Student: The target is an ABC transporter permease from Chryseobacterium.

Target sequence: MELKEENIINIHHFLPHREPMLMADYILELTPEKVMTSFEITSDNIFVHNNEFLEAGLIEHSAQTCSSILGQSFFQNPEVETKVIGFITNIKKIEIFALPKVGDRIISKASLISKYENICNIFCETFLDEQMLIRTEISLFIQELKS

Starting minibinder sequence: NVRTMTLIEALKRAIEYFEKALAAGDFPSEGDRALAEYKLRYQRAALKLVEKAEREGRPLEPGADEVLEEMKQ

Here is the predicted structure of the unmutated complex.
């Protein structure tokens, strides 16, 4: 299946984070229960050390990707811009296979497993091309921020 | 060559890097800085509760309300 690049959305419409704490660039695909994001690793990124984007960066990127599923204004009111911040409350699985380097563009795919009140369980996988970098199953506390 | 991380390890690493970012002080606005500080406070509170639960042999799943209350300390 071909990706729908014509519908690219800047993720800052969904998340309140800005530089240096924003760890995702664009939403490439979006449904009520799934999101696909992209992110370019740059040399000035706070999680880069010796040309590598470290584990803490991949985890923050994953959390921001997962949070954006719940930041979709169409879940609550498509006519109101609502941003979300996600806090990791539990980790059921984090598996790190490799770290990306400066210049890489990583793709993450997240799926909502379950939601109860403001707690969401989400599965996320991150790739550089066909190489898996990280696979996570985490619980997030989602807090809405209205502007 | 697979590496795994626990919740405690993930929180400690996140706290380390949030602390470094805040110490560097390069935020576009005071609001952006305040958001990072808010997230750091949550992470520190969560870590404290999870470490206590581990020492006491209890489940390592603090509720969001527990963490938010701990942040008031």
């Amino acid at each position: 299946m071909e990706l729908k690049e014509e519908n690219i959305i800047n993720i800052h419409h969904f998340l309140p984070h800005r530089e240096p704490m924003l760890m995702a660039d664009y939403i490439l695909e979006l449904t009520p229960e799934k999101v696909m994001t992209s992110f370019e690793i740059t040399s000035d990124n706070i999680f880069v050390h010796n040309n590598e984007f470290l584990e803490a960066g991949l985890i923050e990127h994953s959390a921001q990707t997962c949070s954006s599923i719940l930041g979709q204004s169409f879940f609550q009111n498509p006519e109101v811009e609502t941003k979300v911040i996600g806090f990791i409350t539990n980790i059921k699985k984090i598996e790190i296979f490799a770290l990306p380097k400066v210049g890489d563009r990583i793709i993450s795919k997240a799926s909502l497993i379950s939601k109860y009140e403001n707690i969401c369980n989400i599965f996320c996988e991150t790739f550089l091309d066909e190489q898996m970098l990280i696979r996570t199953e985490i619980s997030l506390f989602i807090q809405e921020l209205k502007s | 060559n697979v590496r795994t991380m626990t919740l405690i390890e993930a929180l400690k690493r996140a706290i380390e890097y949030f602390e470094k970012a805040l110490a560097a002080g390069d935020f576009p606005s005071e609001g952006d800085r305040a958001l990072a500080e808010y997230k750091l406070r949550y992470q520190r509170a969560a870590l404290k509760l999870v470490e206590k639960a581990e020492r006491e042999g209890r489940p390592l799943e603090p509720g969001a309300d527990e963490v938010l209350e701990e942040m008031k300390q």

All structures, and every verdict on whether a swap helps or harms binding, are computed rather than measured.

Does the binder's T4I mutant gain or lose affinity compared with the starting sequence?

Tutor: It is predicted to lose a great deal. The binder's loop residue T4 only grazes target I94, while isoleucine rests against target E95, and binder M5 adds a backbone hydrogen bond to I94. These contacts don't explain the loss. The starting design remains the parent sequence.

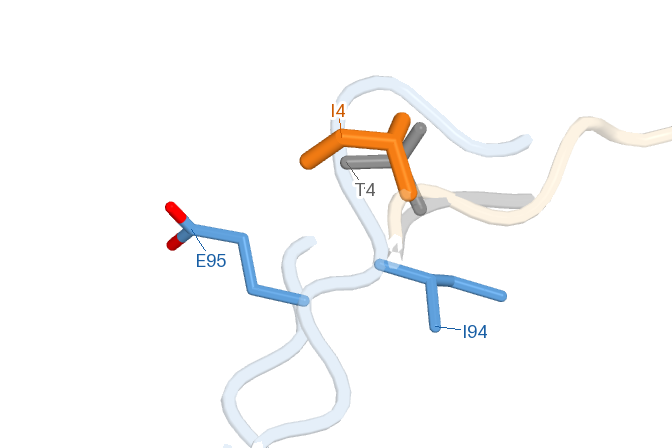
Binder swap T4I near target I94 and E95, with the old side chain in gray, the new one in orange and target residues in blue. Throughout, dashed lines are the polar contacts of just the one model drawn; a bond that most other predictions lack is treated as absent in the text.

Student: Would R3H, T4H, L7Q and Y38V together be a gain or a loss for binding?

Tutor: A large predicted loss. In the parent sequence, R3 forms a salt bridge with target E55, L7 lies against target N90 and I91, and Y38 meets target F87 and Q143. The mutant cannot be placed reliably on the target, so its contacts are unknown, and no single swap can be blamed.

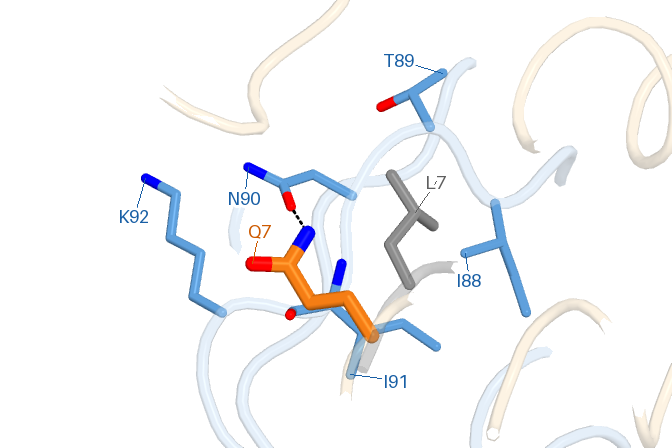
Binder swap L7Q beside the target stretch from I88 to K92.

Student: Does combining T6I, D32A, K39R and A64Q strengthen the binder's hold?

Tutor: No, modelled binding gets much weaker. The parent sequence has D32 against target R18, A64 against target F141, and K39 in a salt bridge with target E60. Arginine keeps that positive charge, but without a trustworthy structure for this mutant, we cannot tell which interactions survive.

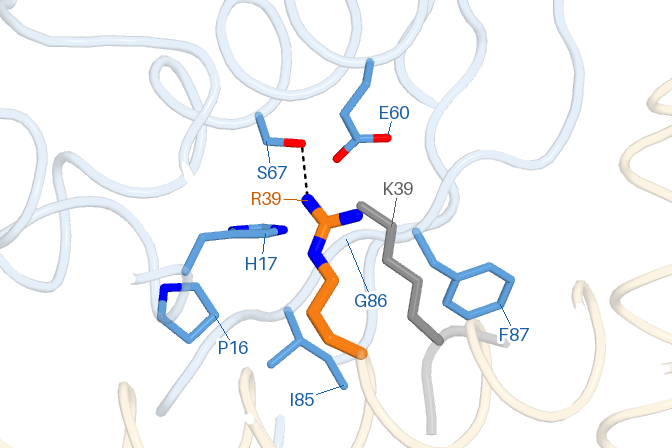
Binder swap K39R among target residues including H17, E60 and F87.

Student: Explain whether L7V gains or loses affinity against the parent sequence.

Tutor: It loses predicted affinity. Valine, in helix 1, still touches target N90 and I91. Elsewhere, hydrogen bonds form to target I88 and T89, while packing on target I59, H17 and Q143 disappears. The shorter, branched side chain may change how the whole binder sits.

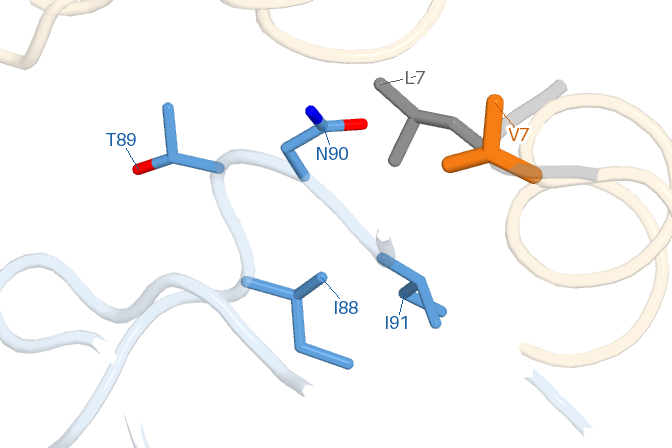
Binder swap L7V with target I88, T89, N90 and I91.

Student: Would L7K be a gain or a loss?

Tutor: A loss, and the computed drop is large. Leucine's packing against target N90 and I91 has no clear replacement, as the mutant finds no dependable arrangement. Taken with valine, this suggests that both leucine's shape and its nonpolar character suit this strand.

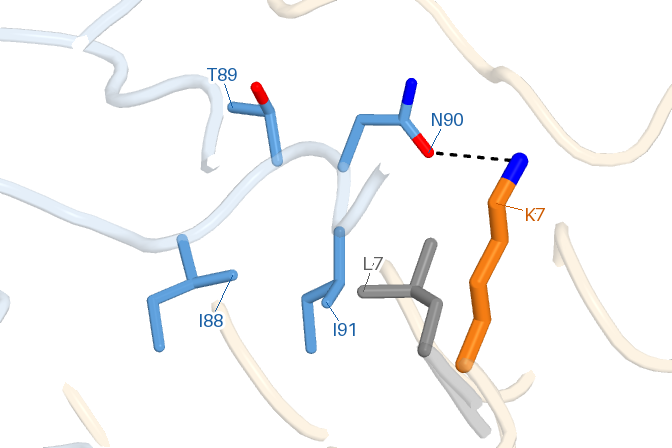
Binder swap L7K next to target I88 through I91.

Student: Does A21V tighten the hold on the target?

Tutor: No, binding is expected to be far weaker. Alanine in helix 1 touches target I46, and valine reaches target P20 and M21 as well. However, binder F27 loses M21, and binder F18 loses target E60. The extra bulk probably displaces its neighbours.

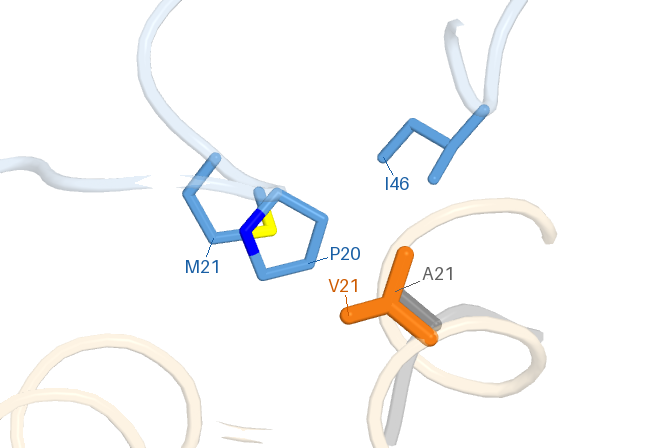
Binder swap A21V with target P20, M21 and I46.

Student: Does the Y17V mutant gain or lose affinity?

Tutor: It gains affinity in the prediction. Tyrosine in helix 1 lies against target F47 and A56, whereas valine meets I46 and F47. A compact nonpolar side chain may fit this greasy patch better, even though binder F18 loses touch with target E60. Y17V joins the parent sequence.

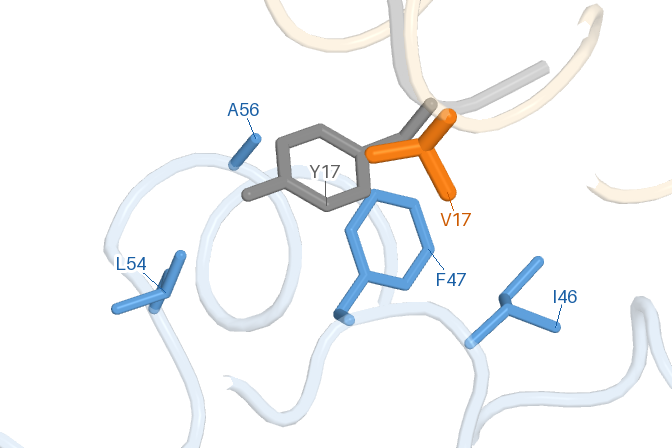
Binder swap Y17V with target I46, F47, L54 and A56.

Student: Is R13E a gain or a loss for binding?

Tutor: A predicted gain. Arginine in helix 1 hardly reaches target A56, while glutamate packs against it and hydrogen bonds to its backbone. Binder F18 also picks up target F47. These additions may outweigh the like charge of nearby target E55 and binder M5's lost contact with target I59. R13E is carried forward.

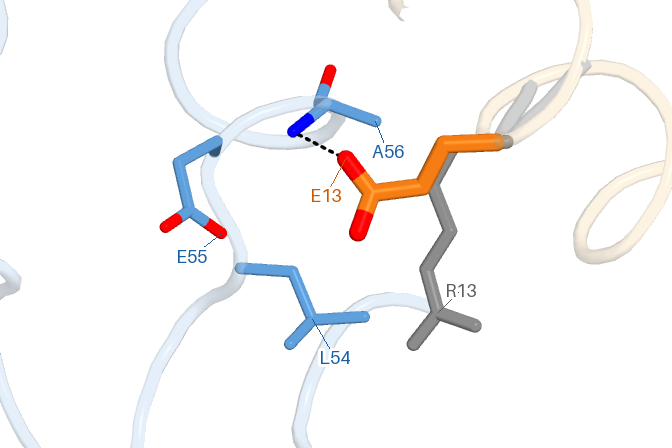
Binder swap R13E beside target L54, E55 and A56.

Student: Do N1S, D32S, E61T and A64P together strengthen binding?

Tutor: Yes, they strengthen modelled binding. In helix 2, D32 leans on target R18, whereas serine hydrogen bonds to the backbone of R18 and E19. The binder's loop residue T61 hydrogen bonds to target N90, which glutamate only brushes. In helix 3, proline keeps alanine's contact with target F141 and adds target I119. Position 1 stays peripheral. The credit belongs to the group, and all four enter the parent sequence.

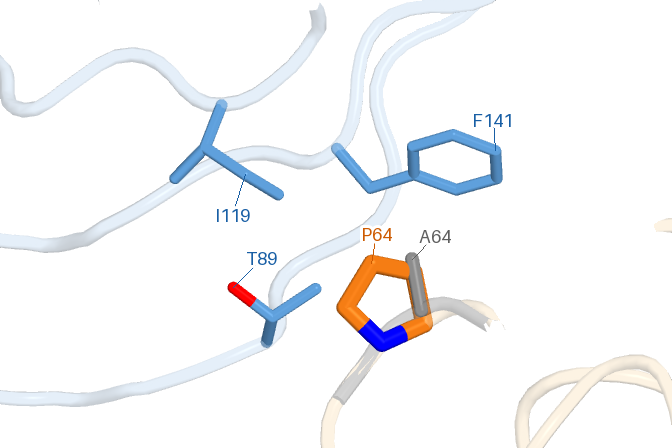
Binder swap A64P with target T89, I119 and F141.

Student: Explain whether F18H gains or loses affinity.

Tutor: It is predicted to lose affinity. Phenylalanine in helix 1 touches target M21 and F47, but histidine keeps only M21. A smaller, more polar ring seems less suited to this nonpolar surface, even with binder E13 renewing an intermittent contact with target A56.

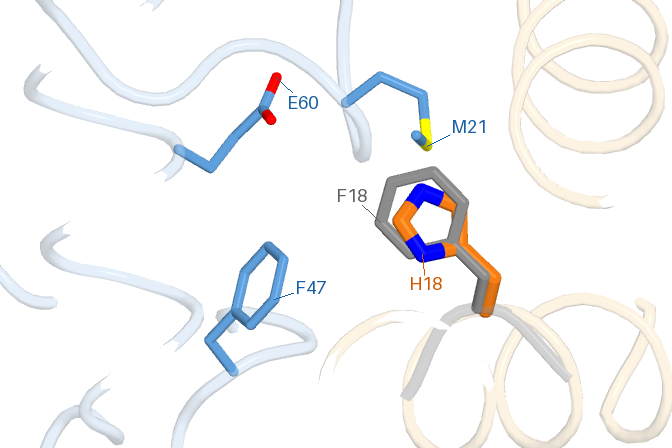
Binder swap F18H with target M21, F47 and E60.

Student: Would M5L, A14Y, V17L and P28Y add up to a gain or a loss?

Tutor: A computed loss. Binder M5 spans target E55, I59, I94 and I96, while leucine keeps only I94, adding a backbone hydrogen bond there. The new Y14 reaches target E60 and I88, L17 trades target I46 for A56, and Y28 meets target R18 and E19. Thinner packing at position 5 may matter, but its effect isn't isolated.

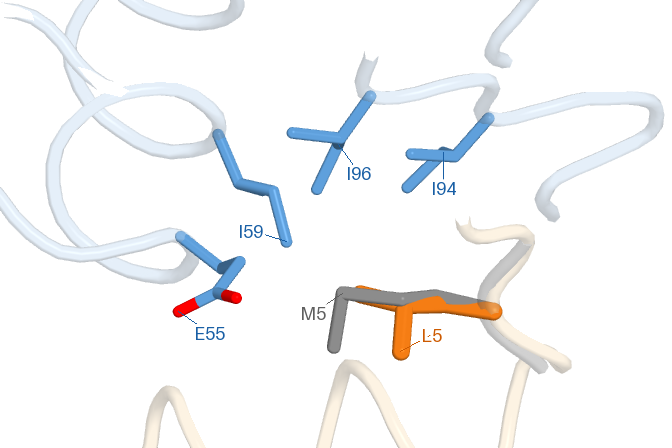
Binder swap M5L with target E55, I59, I94 and I96.

Student: Does the binder hold on more firmly with L7R, F18I, Y38I and T61L?

Tutor: No, its predicted hold gets weaker. R7 still touches target I91, but I18 lacks phenylalanine's contact with target F47. I38 keeps target F87 while giving up the hydrogen bond to target Q143, and L61 cannot make threonine's bond to target N90. Any of these could contribute.

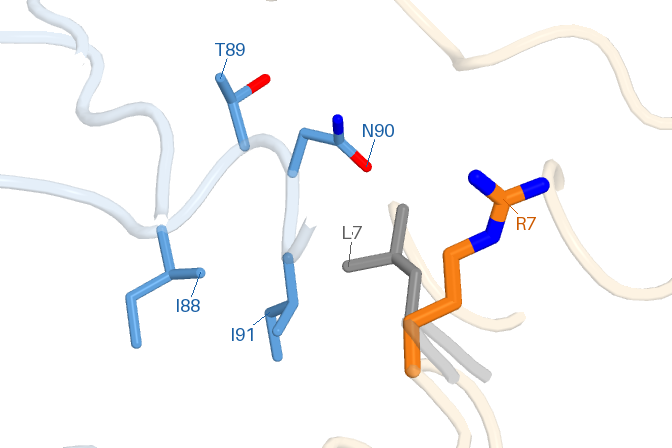
Binder swap L7R alongside target I88, T89, N90 and I91.

Student: Does Y42W gain or lose affinity relative to the parent sequence?

Tutor: Neither; predicted affinity is about the same. Tyrosine in helix 2 sits against target F87 and F141, and tryptophan keeps both while adding target T89. Either aromatic side chain appears to serve this patch. The parent sequence keeps Y42.

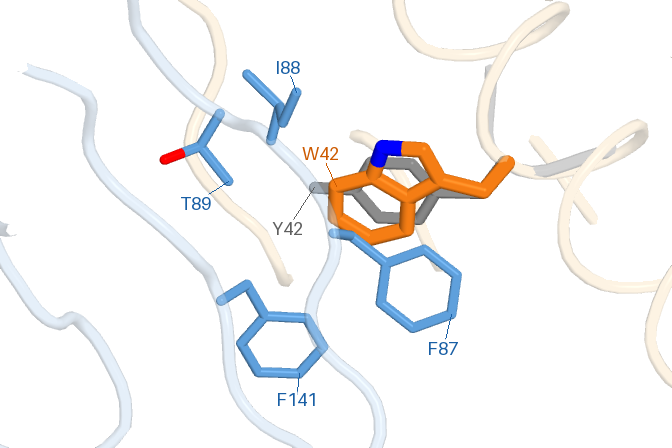
Binder swap Y42W with target F87, I88, T89 and F141.

Student: Would S32D, restoring the original aspartate, be a gain or a loss?

Tutor: Neither one, by the prediction. Serine's hydrogen bonds to the backbone of target R18 and E19 give way to packing on R18, and binder P28 loses E19. So those bonds seem dispensable, and D32S alone is unlikely to explain the earlier group's gain. S32 stays.

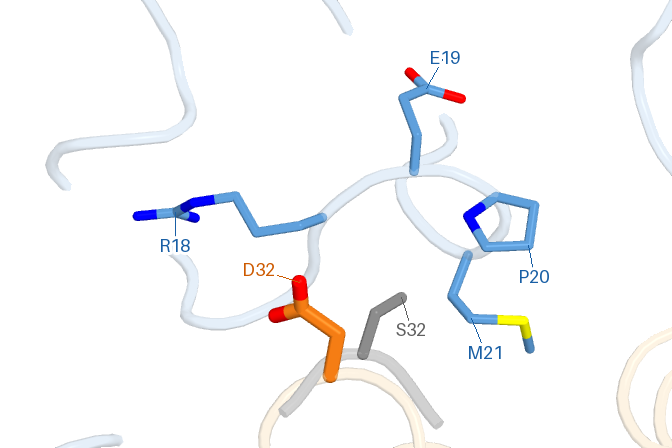
Binder swap S32D beside the target loop from R18 to M21.

Student: Do V2I, F27M, S32V and P64W strengthen the interaction?

Tutor: No, it is expected to weaken. I2 keeps valine's contacts with target E95 and F97, but M27 holds only target P20 where phenylalanine also covers M21. V32 lacks serine's hydrogen bonds. W64 trades target I119 for F87, and binder Y42 loses target F141, perhaps through crowding. The individual effects can't be separated.

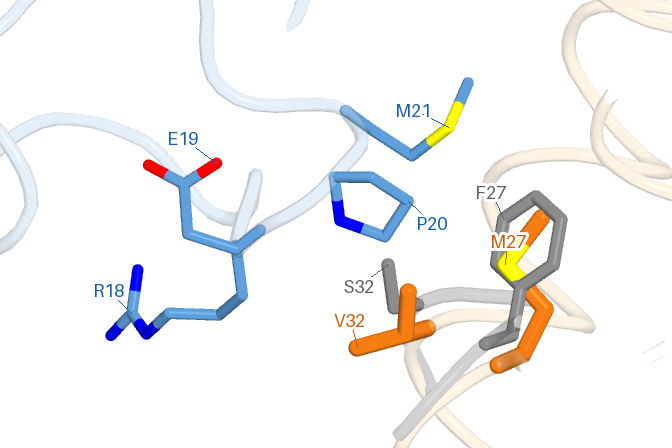
Binder swaps S32V and F27M with target R18, E19, P20 and M21.

Student: Explain whether the mutant with S32D, L35M, A46F and T61E gains or loses affinity.

Tutor: Neither; computed affinity is roughly conserved. In helix 2, F46 reaches target I88 and T89 where alanine has no lasting contact, and M35 keeps target P16 but exchanges H17 and I85 for L145. The hydrogen bonds from binder positions 32 and 61 disappear. Gains and losses may cancel, and the parent sequence is unchanged.

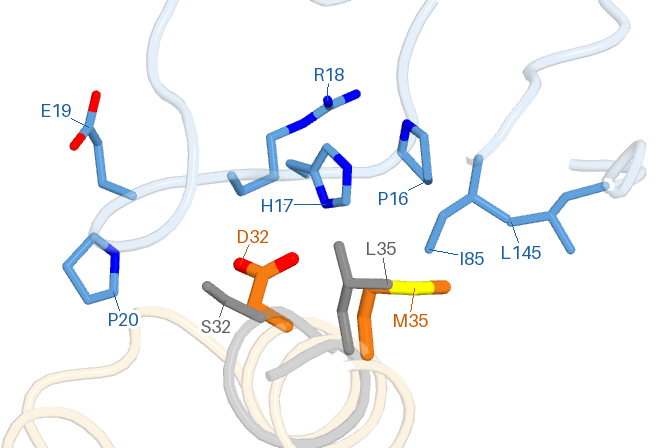
Binder swaps L35M and S32D near target residues including P16, H17, R18, I85 and L145.

Student: Would M5I, D26E, F27L and A36V be a gain or a loss?

Tutor: Neither, as modelled binding hardly moves. I5 loses target E55 but keeps I59, I94 and I96, adding a backbone hydrogen bond to I94. L27 retains target P20 without M21, V36 touches M21 as alanine does, and E26 stays at the fringe. The set seems tolerated, but it isn't carried forward.

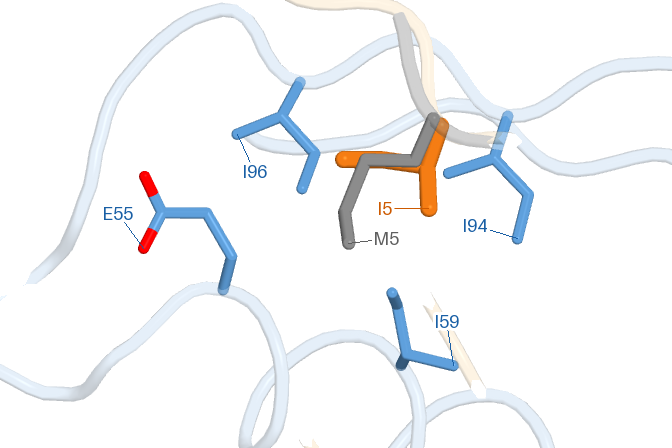
Binder swap M5I with target E55, I59, I94 and I96.

Student: Does combining A14L, Y38F, Y42W and V67I strengthen the binder's hold?

Tutor: Yes, it strengthens predicted binding. A14 scarcely meets target A56, whereas leucine packs against both A56 and F47. F38 keeps target F87 but loses tyrosine's hydrogen bond to target Q143. W42 covers target F87, T89 and F141 and hydrogen bonds to the backbone of target I88, while I67 just skims T89. Better nonpolar coverage is a plausible reason. Y42W alone is neutral, so the gain seems to need some of the accompanying swaps. All four are kept.

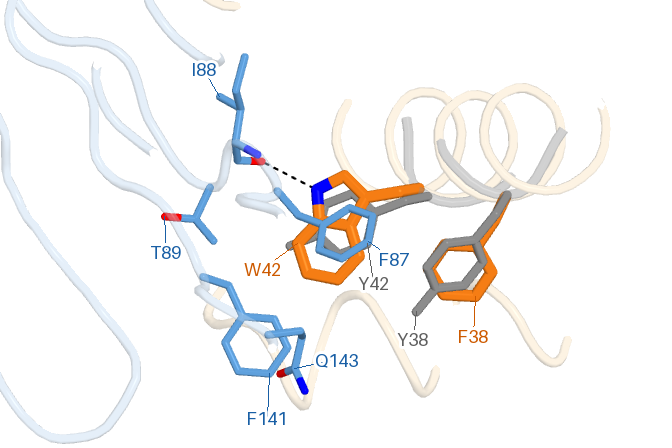
Binder swaps Y42W and Y38F with target F87, I88, T89, F141 and Q143.

Student: Which design comes out best overall?

Tutor: That mutant, which carries R13E, A14L, Y17V, N1S, D32S, Y38F, Y42W, E61T, A64P and V67I. It is predicted to bind far better than the start, and its interface is modelled with confidence.

Its sequence is: SVRTMTLIEALKELIEVFEKALAAGDFPSEGSRALAEFKLRWQRAALKLVEKAEREGRPLTPGPDEILEEMKQ

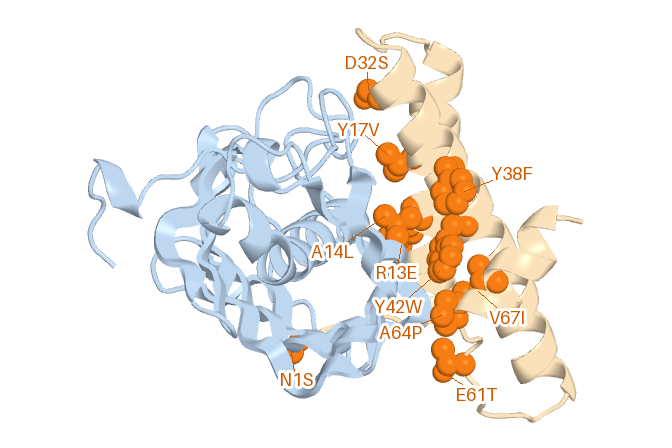
The whole final complex, with the target in pale blue, the binder in pale orange and side chains that differ from the start as orange spheres.

Student: What does this target want from a binder?

Tutor: The predictions favor well-fitted nonpolar side chains, supported by polar links. In the binder's opening loop, V2 covers target E95 and F97, R3 pairs with target E55, and M5 lies against target I94 and I96, with backbone hydrogen bonds alongside.

In helix 1, they favor leucine at 7 against target N90 and I91. The target's M21, I46 and F47 patch takes a compact valine at 17, phenylalanine at 18 and a small alanine at 21, with L14 arriving as part of a favorable group. Glutamate does better than arginine at 13.

In helix 2, the best design sets aromatic rings at 38 and 42 against target F87, L35 against target P16, H17 and I85, and K39 opposite the negative charge of target E60. Binder F27 covers target P20 and M21, while T61 and P64, also supported only as part of a group, meet target N90 and the I119 and F141 surface respectively. Position 32 accepts serine or aspartate.

The predictions argue against isoleucine at binder position 4, valine or lysine at 7, histidine at 18 and the extra bulk of valine at 21. They also caution against judging a swap by its new contacts alone, since a side chain can touch more of the target while its neighbours lose their grip.